Mutations in a minibinder against a mycobacterial HxlR family regulator

A tryptophan in a short loop, directly after two arginines, was the most distinctive residue of the site. The target was an HxlR family transcriptional regulator from Mycobacterium sp. 852002-50816_SCH5313054-b, and the rest of the site was mostly helical, mixing aromatic, small and basic residues. The binder was a three-helix minibinder of 63 residues. All structures and outcomes described here were computed, and none was tested by experiment.

Target sequence: MALLDLLGRRWAMRVIWELRADELTFRQLQQRCSGVSASALNSRLRELREAGILGRGTDGYRLTEEGRSLLQAYEPLGRWAKRWARRQAGVAV

Starting binder sequence: MSKAEIGRKLLEESRKTLEDYRKNGNEKTRVIYKLALIYLLFEAEDYATDEEMDEFERIIKSV

Here is the predicted structure of the unmutated complex.
Amino acid sequence: MALLDLLGRRWAMRVIWELRADELTFRQLQQRCSGVSASALNSRLRELREAGILGRGTDGYRLTEEGRSLLQAYEPLGRWAKRWARRQAGVAV
Amino acid sequence: MSKAEIGRKLLEESRKTLEDYRKNGNEKTRVIYKLALIYLLFEAEDYATDEEMDEFERIIKSV
């Protein structure tokens, strides 16, 4: 569950999503993650780097091949899981 | 719908999902509930208050 605990931290998935097309600098990521503190963003970036999800490129942060593969797998799976969970709870309601 | 209403509605959905997990979840379905809760947090980041976001995180951590 360590990976899912990381992905469940505020801004973790947002950072991954924002890096989907381009390398971004710290400042660009901070702008994309409206309201994030520098401390929180630094923590997320460190955690995601240590997990092998992102790294440093020439001009900023970038997704690793594994990070890109994770994003491609997560988005449809997370959306499916949300629908599944709604059926479990919503059938009772 | 306002940003505040969207944030509250998403948090209500997270709370209901946690309730369902506690009533009906098991070791085999735990990961599915956790994925759903993570997706809800991701959706909420543009709408919810900081206090609401803390609760999203606590709910995920409890699963």

In the starting model, binder helix 2 supplied most of the interface, running from target W80 and W84 past Y74 to W11 and W17. Helix 1 met target R86, Q88 and A89, while acidic residues of helix 3 paired with target R9 and R10. A script chose the mutations, and each design was built from the running best and compared with it.

The first design combined I32F, Y39L and E57R, and predicted binding was greatly reduced. Beforehand, binder I32 had rested against target W80, A81 and W84, Y39 had lain along target Y74, G78, R79 and K82, and E57 had formed a salt bridge with target R9. The mutant could not be placed reliably on the target, so its contacts were unknown and no single mutation could be blamed. All three were dropped.

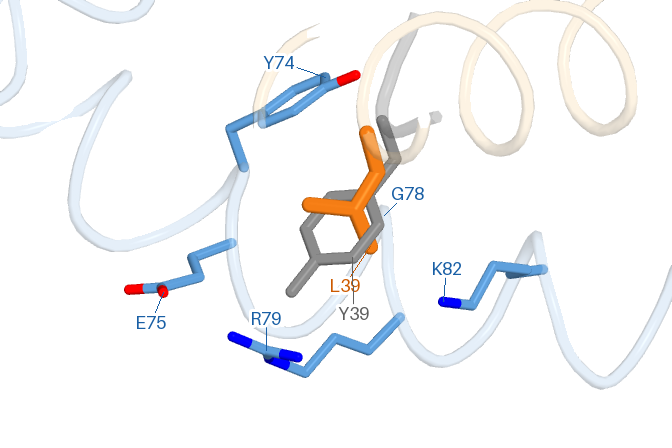
Binder Y39L beside target Y74, E75, G78, R79 and K82, with the old side chain in gray, the new one in orange and target residues in blue. Throughout, dashed lines are the polar contacts of just the one model drawn; the text goes by what most predictions agree on, which may be fewer bonds.

I32V, in helix 2, left predicted binding essentially unchanged. Valine is one carbon smaller than isoleucine but still reached target W80, A81 and W84, suggesting that the extra carbon added little on this nonpolar patch. Elsewhere, binder Y39 lost its hydrogen bond to target E75. The starting design remained the running best.

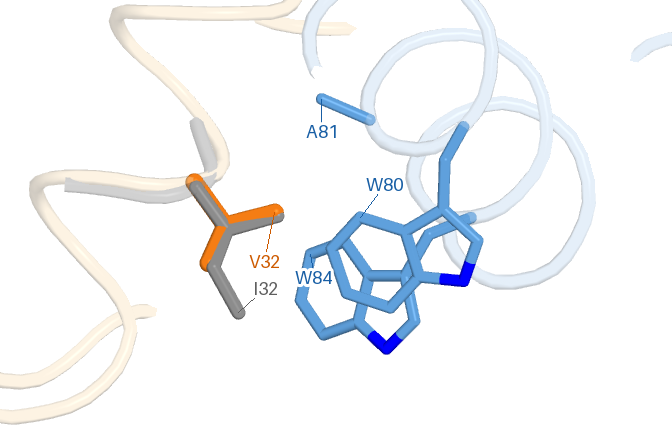
Binder I32V with target W80, A81 and W84.

D20S, in helix 1, improved predicted binding and was carried forward. The aspartate had touched target Q88 and A89, whereas serine touched only A89. Binder L35 also lost contact with target Y74, and binder Y39 its hydrogen bond to target E75. These losses did not explain the gain, although a small neutral side chain may be easier than a carboxylate to shield from water beside an alanine.

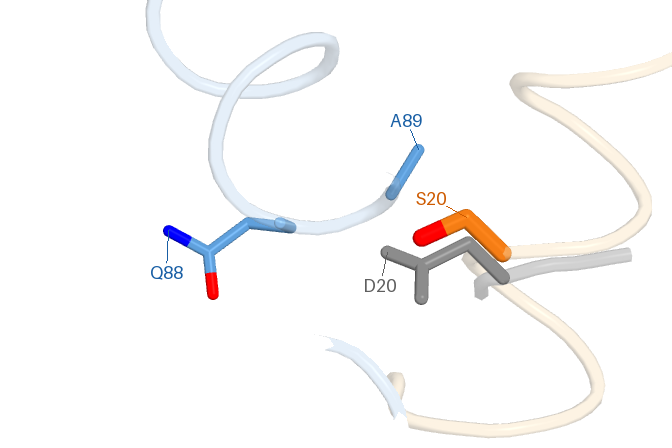
Binder D20S with target Q88 and A89.

The calculation favored T17Y, also in helix 1, and this design became the running best. Threonine had only grazed target A85, but the tyrosine ring lay against both A85 and R86. Binder E13 and K16 gained contact with target V91, while binder E43 lost its packing against target K82. The larger side chain probably filled space between the helices that threonine could not span.

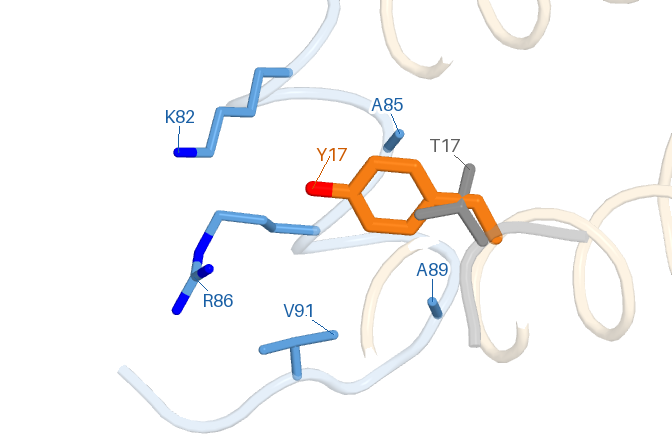
Binder T17Y with target K82, A85, R86, A89 and V91.

Y39Q and K61R together improved predicted binding, and both were kept. In helix 2, tyrosine had covered target Y74, G78, R79 and K82; glutamine stayed against G78 and K82, and a backbone hydrogen bond linked it to Y74. Binder E43 regained its packing against target K82, and binder E57 gained a hydrogen bond to the backbone of target R10. Position 61, in helix 3, made no lasting target contact as either residue. Y39Q was therefore the likelier contributor, though it was not tested alone.

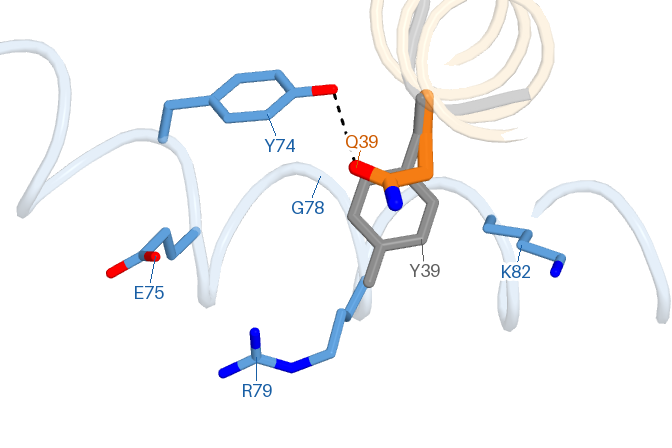
Binder Y39Q with target Y74, E75, G78, R79 and K82.

When I32V was tried again on this new background, predicted binding was about the same. Both side chains sat against target W80, A81 and W84, which appeared to accept either branched aliphatic residue. The running best kept its isoleucine.

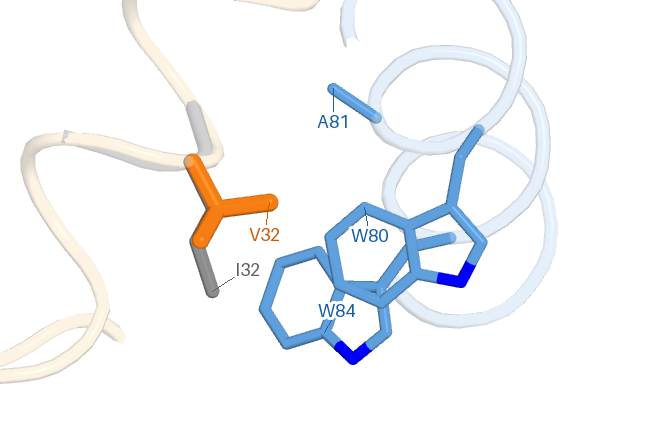
Binder I32V beside target W80, A81 and W84.

E43K, a charge reversal in helix 2, reduced predicted binding and was discarded. The glutamate had formed a salt bridge with target K82, whereas the lysine found no steady partner. Binder Q39 shifted its packing from target K82 to Y74, and binder E13 no longer lay against target R86. Replacing an attractive pair with like charges was the probable cause.

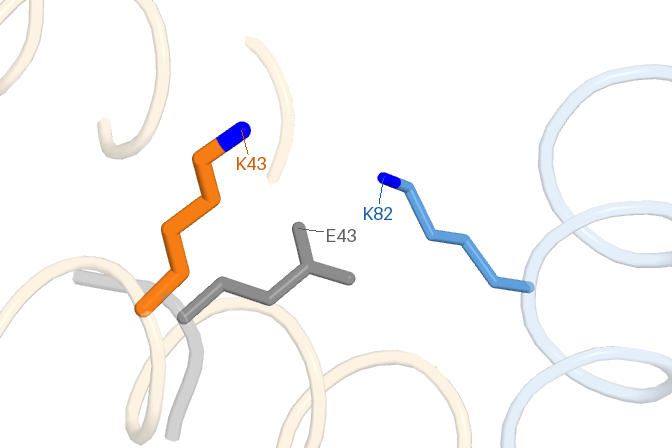
Binder E43K with target K82.

S20L was disfavored by the calculation, so serine stayed. Leucine reached target Q88 as well as A89, but binder K16 moved from target V91 to A89 and binder E13 lost its packing against target R86. Both aspartate and leucine had now touched Q88 and fared worse than serine, suggesting that this helix 1 position suited a small side chain.

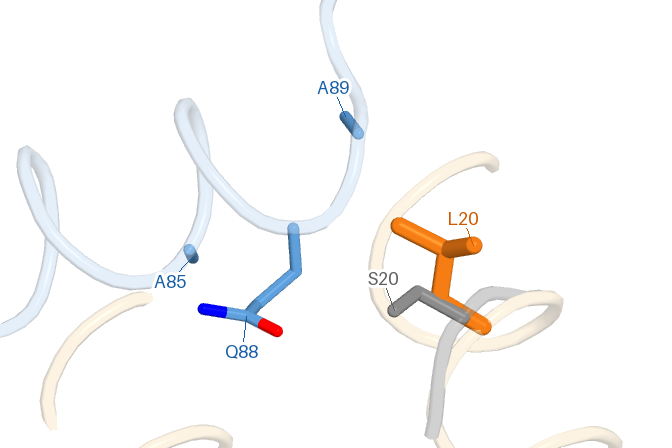
Binder S20L with target A85, Q88 and A89.

With E57T, in helix 3, predicted binding was effectively unchanged. The glutamate had lain against target R9 and R10, with a salt bridge to R9 and a hydrogen bond to the R10 backbone. Threonine merely brushed target G8 and R10. Binder L41 gained contact with target G8, while binder E45 lost contact with R10. Exposed salt bridges compete with water and often contribute little, which may explain the tolerance. The mutation was not adopted.

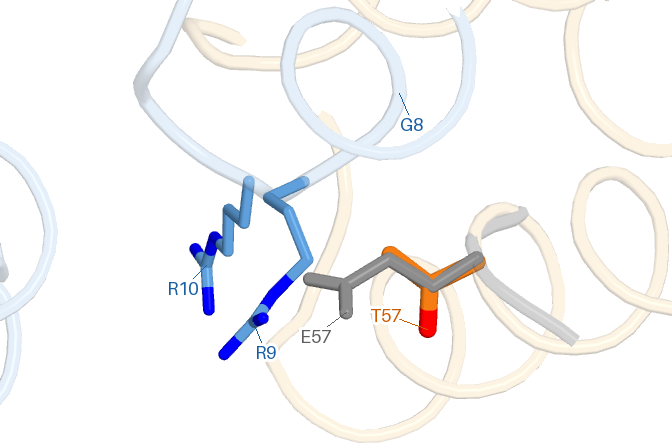
Binder E57T with target G8, R9 and R10.

F42M, in helix 2, made no clear difference to predicted binding and was not retained. The phenylalanine ring had contacted target M13, R14 and W17, whereas methionine reached only M13. Binder I38 also lost target L4, and binder E57 lost its hydrogen bond to the target R10 backbone. A flexible nonpolar side chain against M13 was apparently enough.

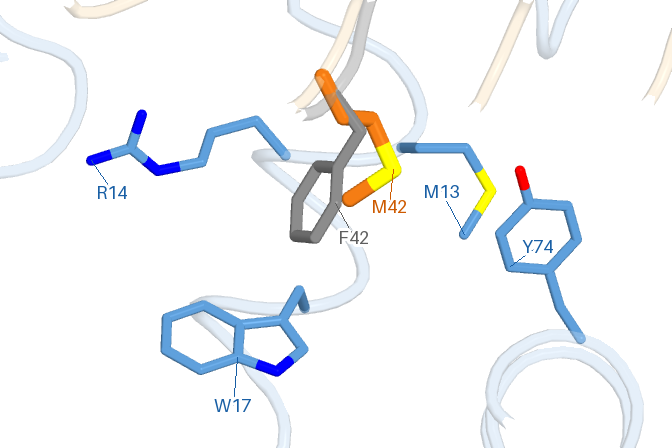
Binder F42M with target M13, R14, W17 and Y74.

Y33K, in helix 2, sharply reduced predicted binding and was rejected. Lysine still lay against target W84, as tyrosine had, and binder Y17 even gained contact with target A89, so the pattern of contacts did not account for the drop. Plausibly, a thin, charged chain was a poor substitute for a broad aromatic ring against the tryptophan.

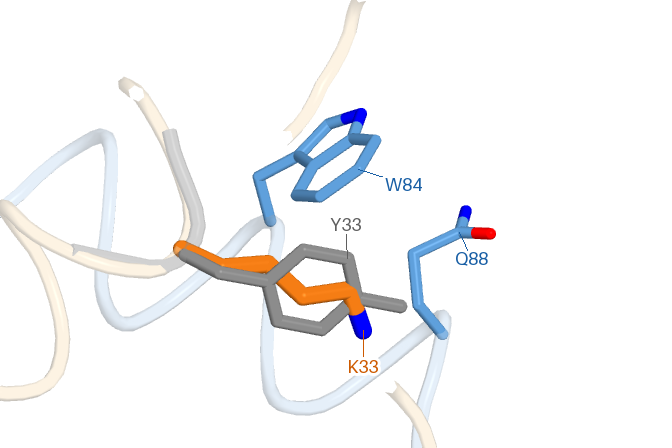
Binder Y33K with target W84 and Q88.

Q39N reduced predicted binding, and glutamine was retained. Asparagine carries the same amide on a chain shorter by one methylene. It preserved the backbone hydrogen bond with target Y74 but no longer reached target G78 or K82. Binder E43 also lost its packing against K82, and binder E57 its hydrogen bond to the target R10 backbone. Tyrosine and glutamine had both reached G78 and K82, so asparagine was probably too short.

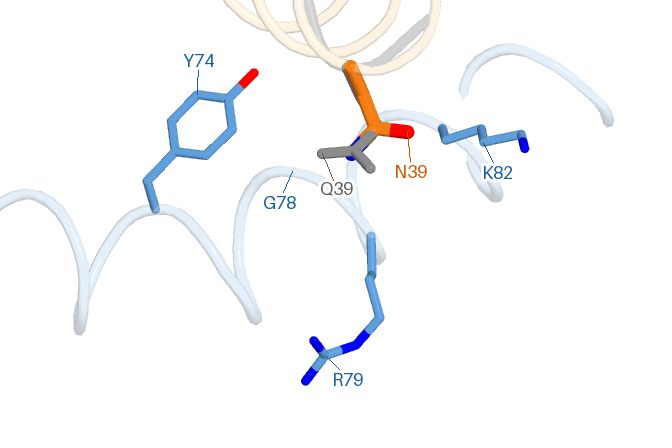
Binder Q39N with target Y74, G78, R79 and K82.

The pair F42L and E45F, both in helix 2, was strongly disfavored by the calculation and dropped. Leucine kept target M13 but exchanged R14 and W17 for Y74. Binder E45 had rested against target R10 and W11 and hydrogen-bonded to the W11 backbone; phenylalanine, whose side chain cannot make that bond, lay against target M13 and R14 instead. Binder D54 gained a salt bridge with target R10. The earlier tolerance of F42M cast suspicion on E45F, but leucine need not behave like methionine, and the two effects were not separated.

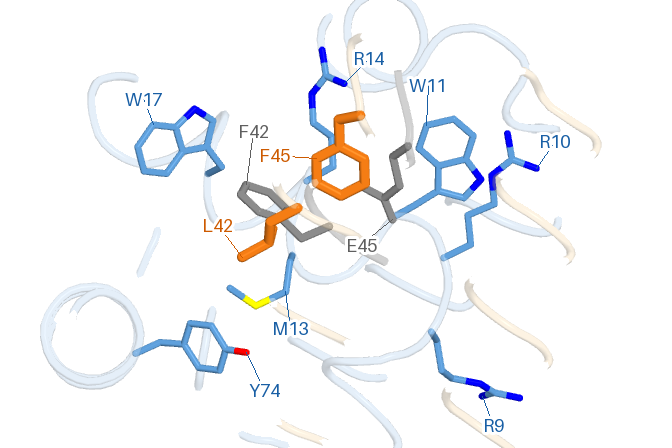
Binder F42L and E45F with target R9, R10, W11, M13, R14, W17 and Y74.

A design combining N24K, I32V and M53L improved predicted binding and became the running best. In helix 1, asparagine had made no stable target contact, whereas the longer lysine lay against target Q88 and hydrogen-bonded to its backbone. Binder V32 kept target W80, A81 and W84, and L53 in helix 3 kept target R10. Binder D54 gained a salt bridge with R10, binder E57 switched its salt bridge from target R9 to R10, and binder L41 met target G8. I32V alone had been neutral on earlier backgrounds, which pointed to N24K, M53L or the combination without distinguishing them.

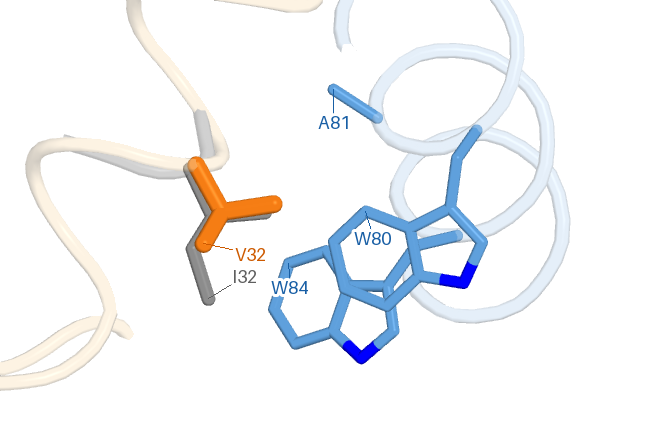
Binder I32V next to target W80, A81 and W84.

Y17F with D50Y left predicted binding about where it was, and neither was kept. In helix 1, phenylalanine held target A85 and R86 and added K82, consistent with the ring mattering more than the hydroxyl. In helix 3, the new tyrosine traded the aspartate's salt bridge with target R10 for a hydrogen bond to the backbone of target G35. Both mutations may have been neutral, or their effects may have cancelled.

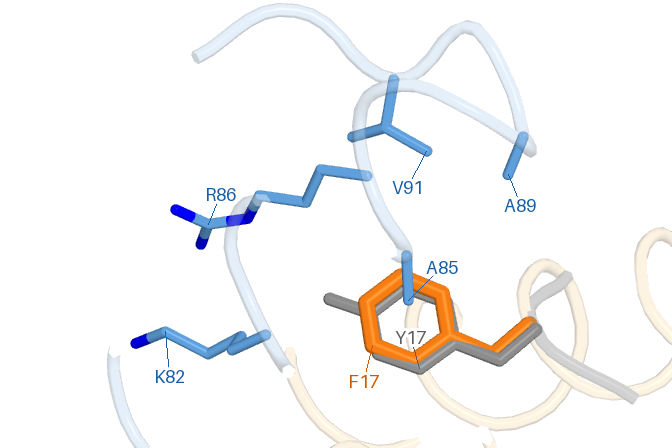
Binder Y17F with target K82, A85, R86, A89 and V91.

K24M and E45L together reduced predicted binding and were discarded. Methionine still touched target Q88 but lost the hydrogen bond to its backbone. Leucine still touched target W11, exchanged R10 for R14, and lost the hydrogen bond to the W11 backbone. Binder Y17 gained a hydrogen bond to the backbone of target K82, and binder L41 left target G8. Nonpolar contact seemed not to replace the lost bonds, although the cost could not be assigned to either position.

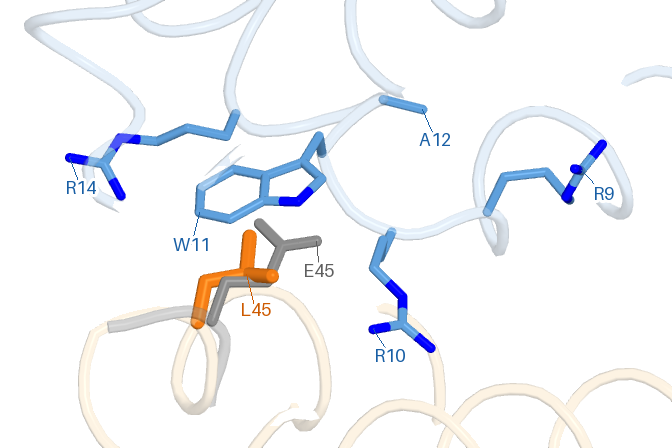
Binder E45L with target R9, R10, W11, A12 and R14.

The best design overall carried T17Y, D20S, N24K, I32V, Y39Q, M53L and K61R. Its predicted binding was greatly improved over the start, and its interface was modelled with confidence.

Final binder sequence: MSKAEIGRKLLEESRKYLESYRKKGNEKTRVVYKLALIQLLFEAEDYATDEELDEFERIIRSV

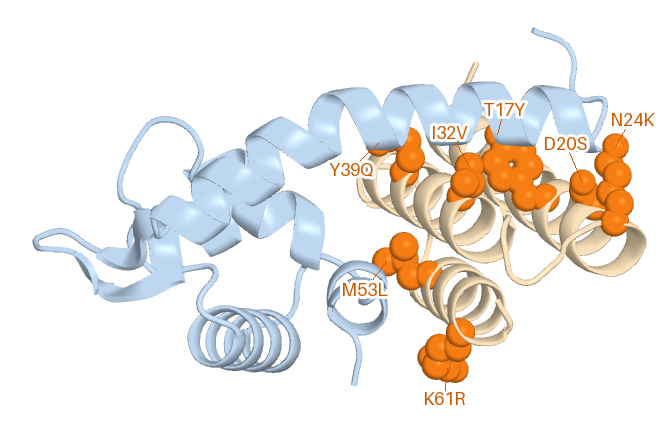
The whole final complex, with the target in pale blue, the binder in pale orange and side chains that differ from the start as orange spheres.

Overall, the predictions favored a binder whose helix 2 laid nonpolar side chains along the target helices: an aromatic ring at 33 against target W84, valine or isoleucine at 32 against target W80, A81 and W84, and phenylalanine or methionine at 42 against target M13. Binder L35 and I38 covered target Y74 but were never varied. Around this core, the favored designs had glutamine at 39 reaching target G78 and K82, glutamate at 43 paired with K82, and glutamate at 45 bonded to the target W11 backbone. On helix 1, they had an aromatic ring at 17 against target A85 and R86, a small residue at 20 beside target A89, and lysine at 24 reaching the target Q88 backbone. Helix 3 surrounded target R10 with acidic residues, although designs lacking either D50 or E57 held level.

The predictions argued against lysine at binder positions 33 and 43, aspartate or leucine at 20, and the shorter amide at 39. Designs with nonpolar replacements at 24 or 45, or with I32F, Y39L and E57R together, were also disfavored, though that evidence came only from combined mutations.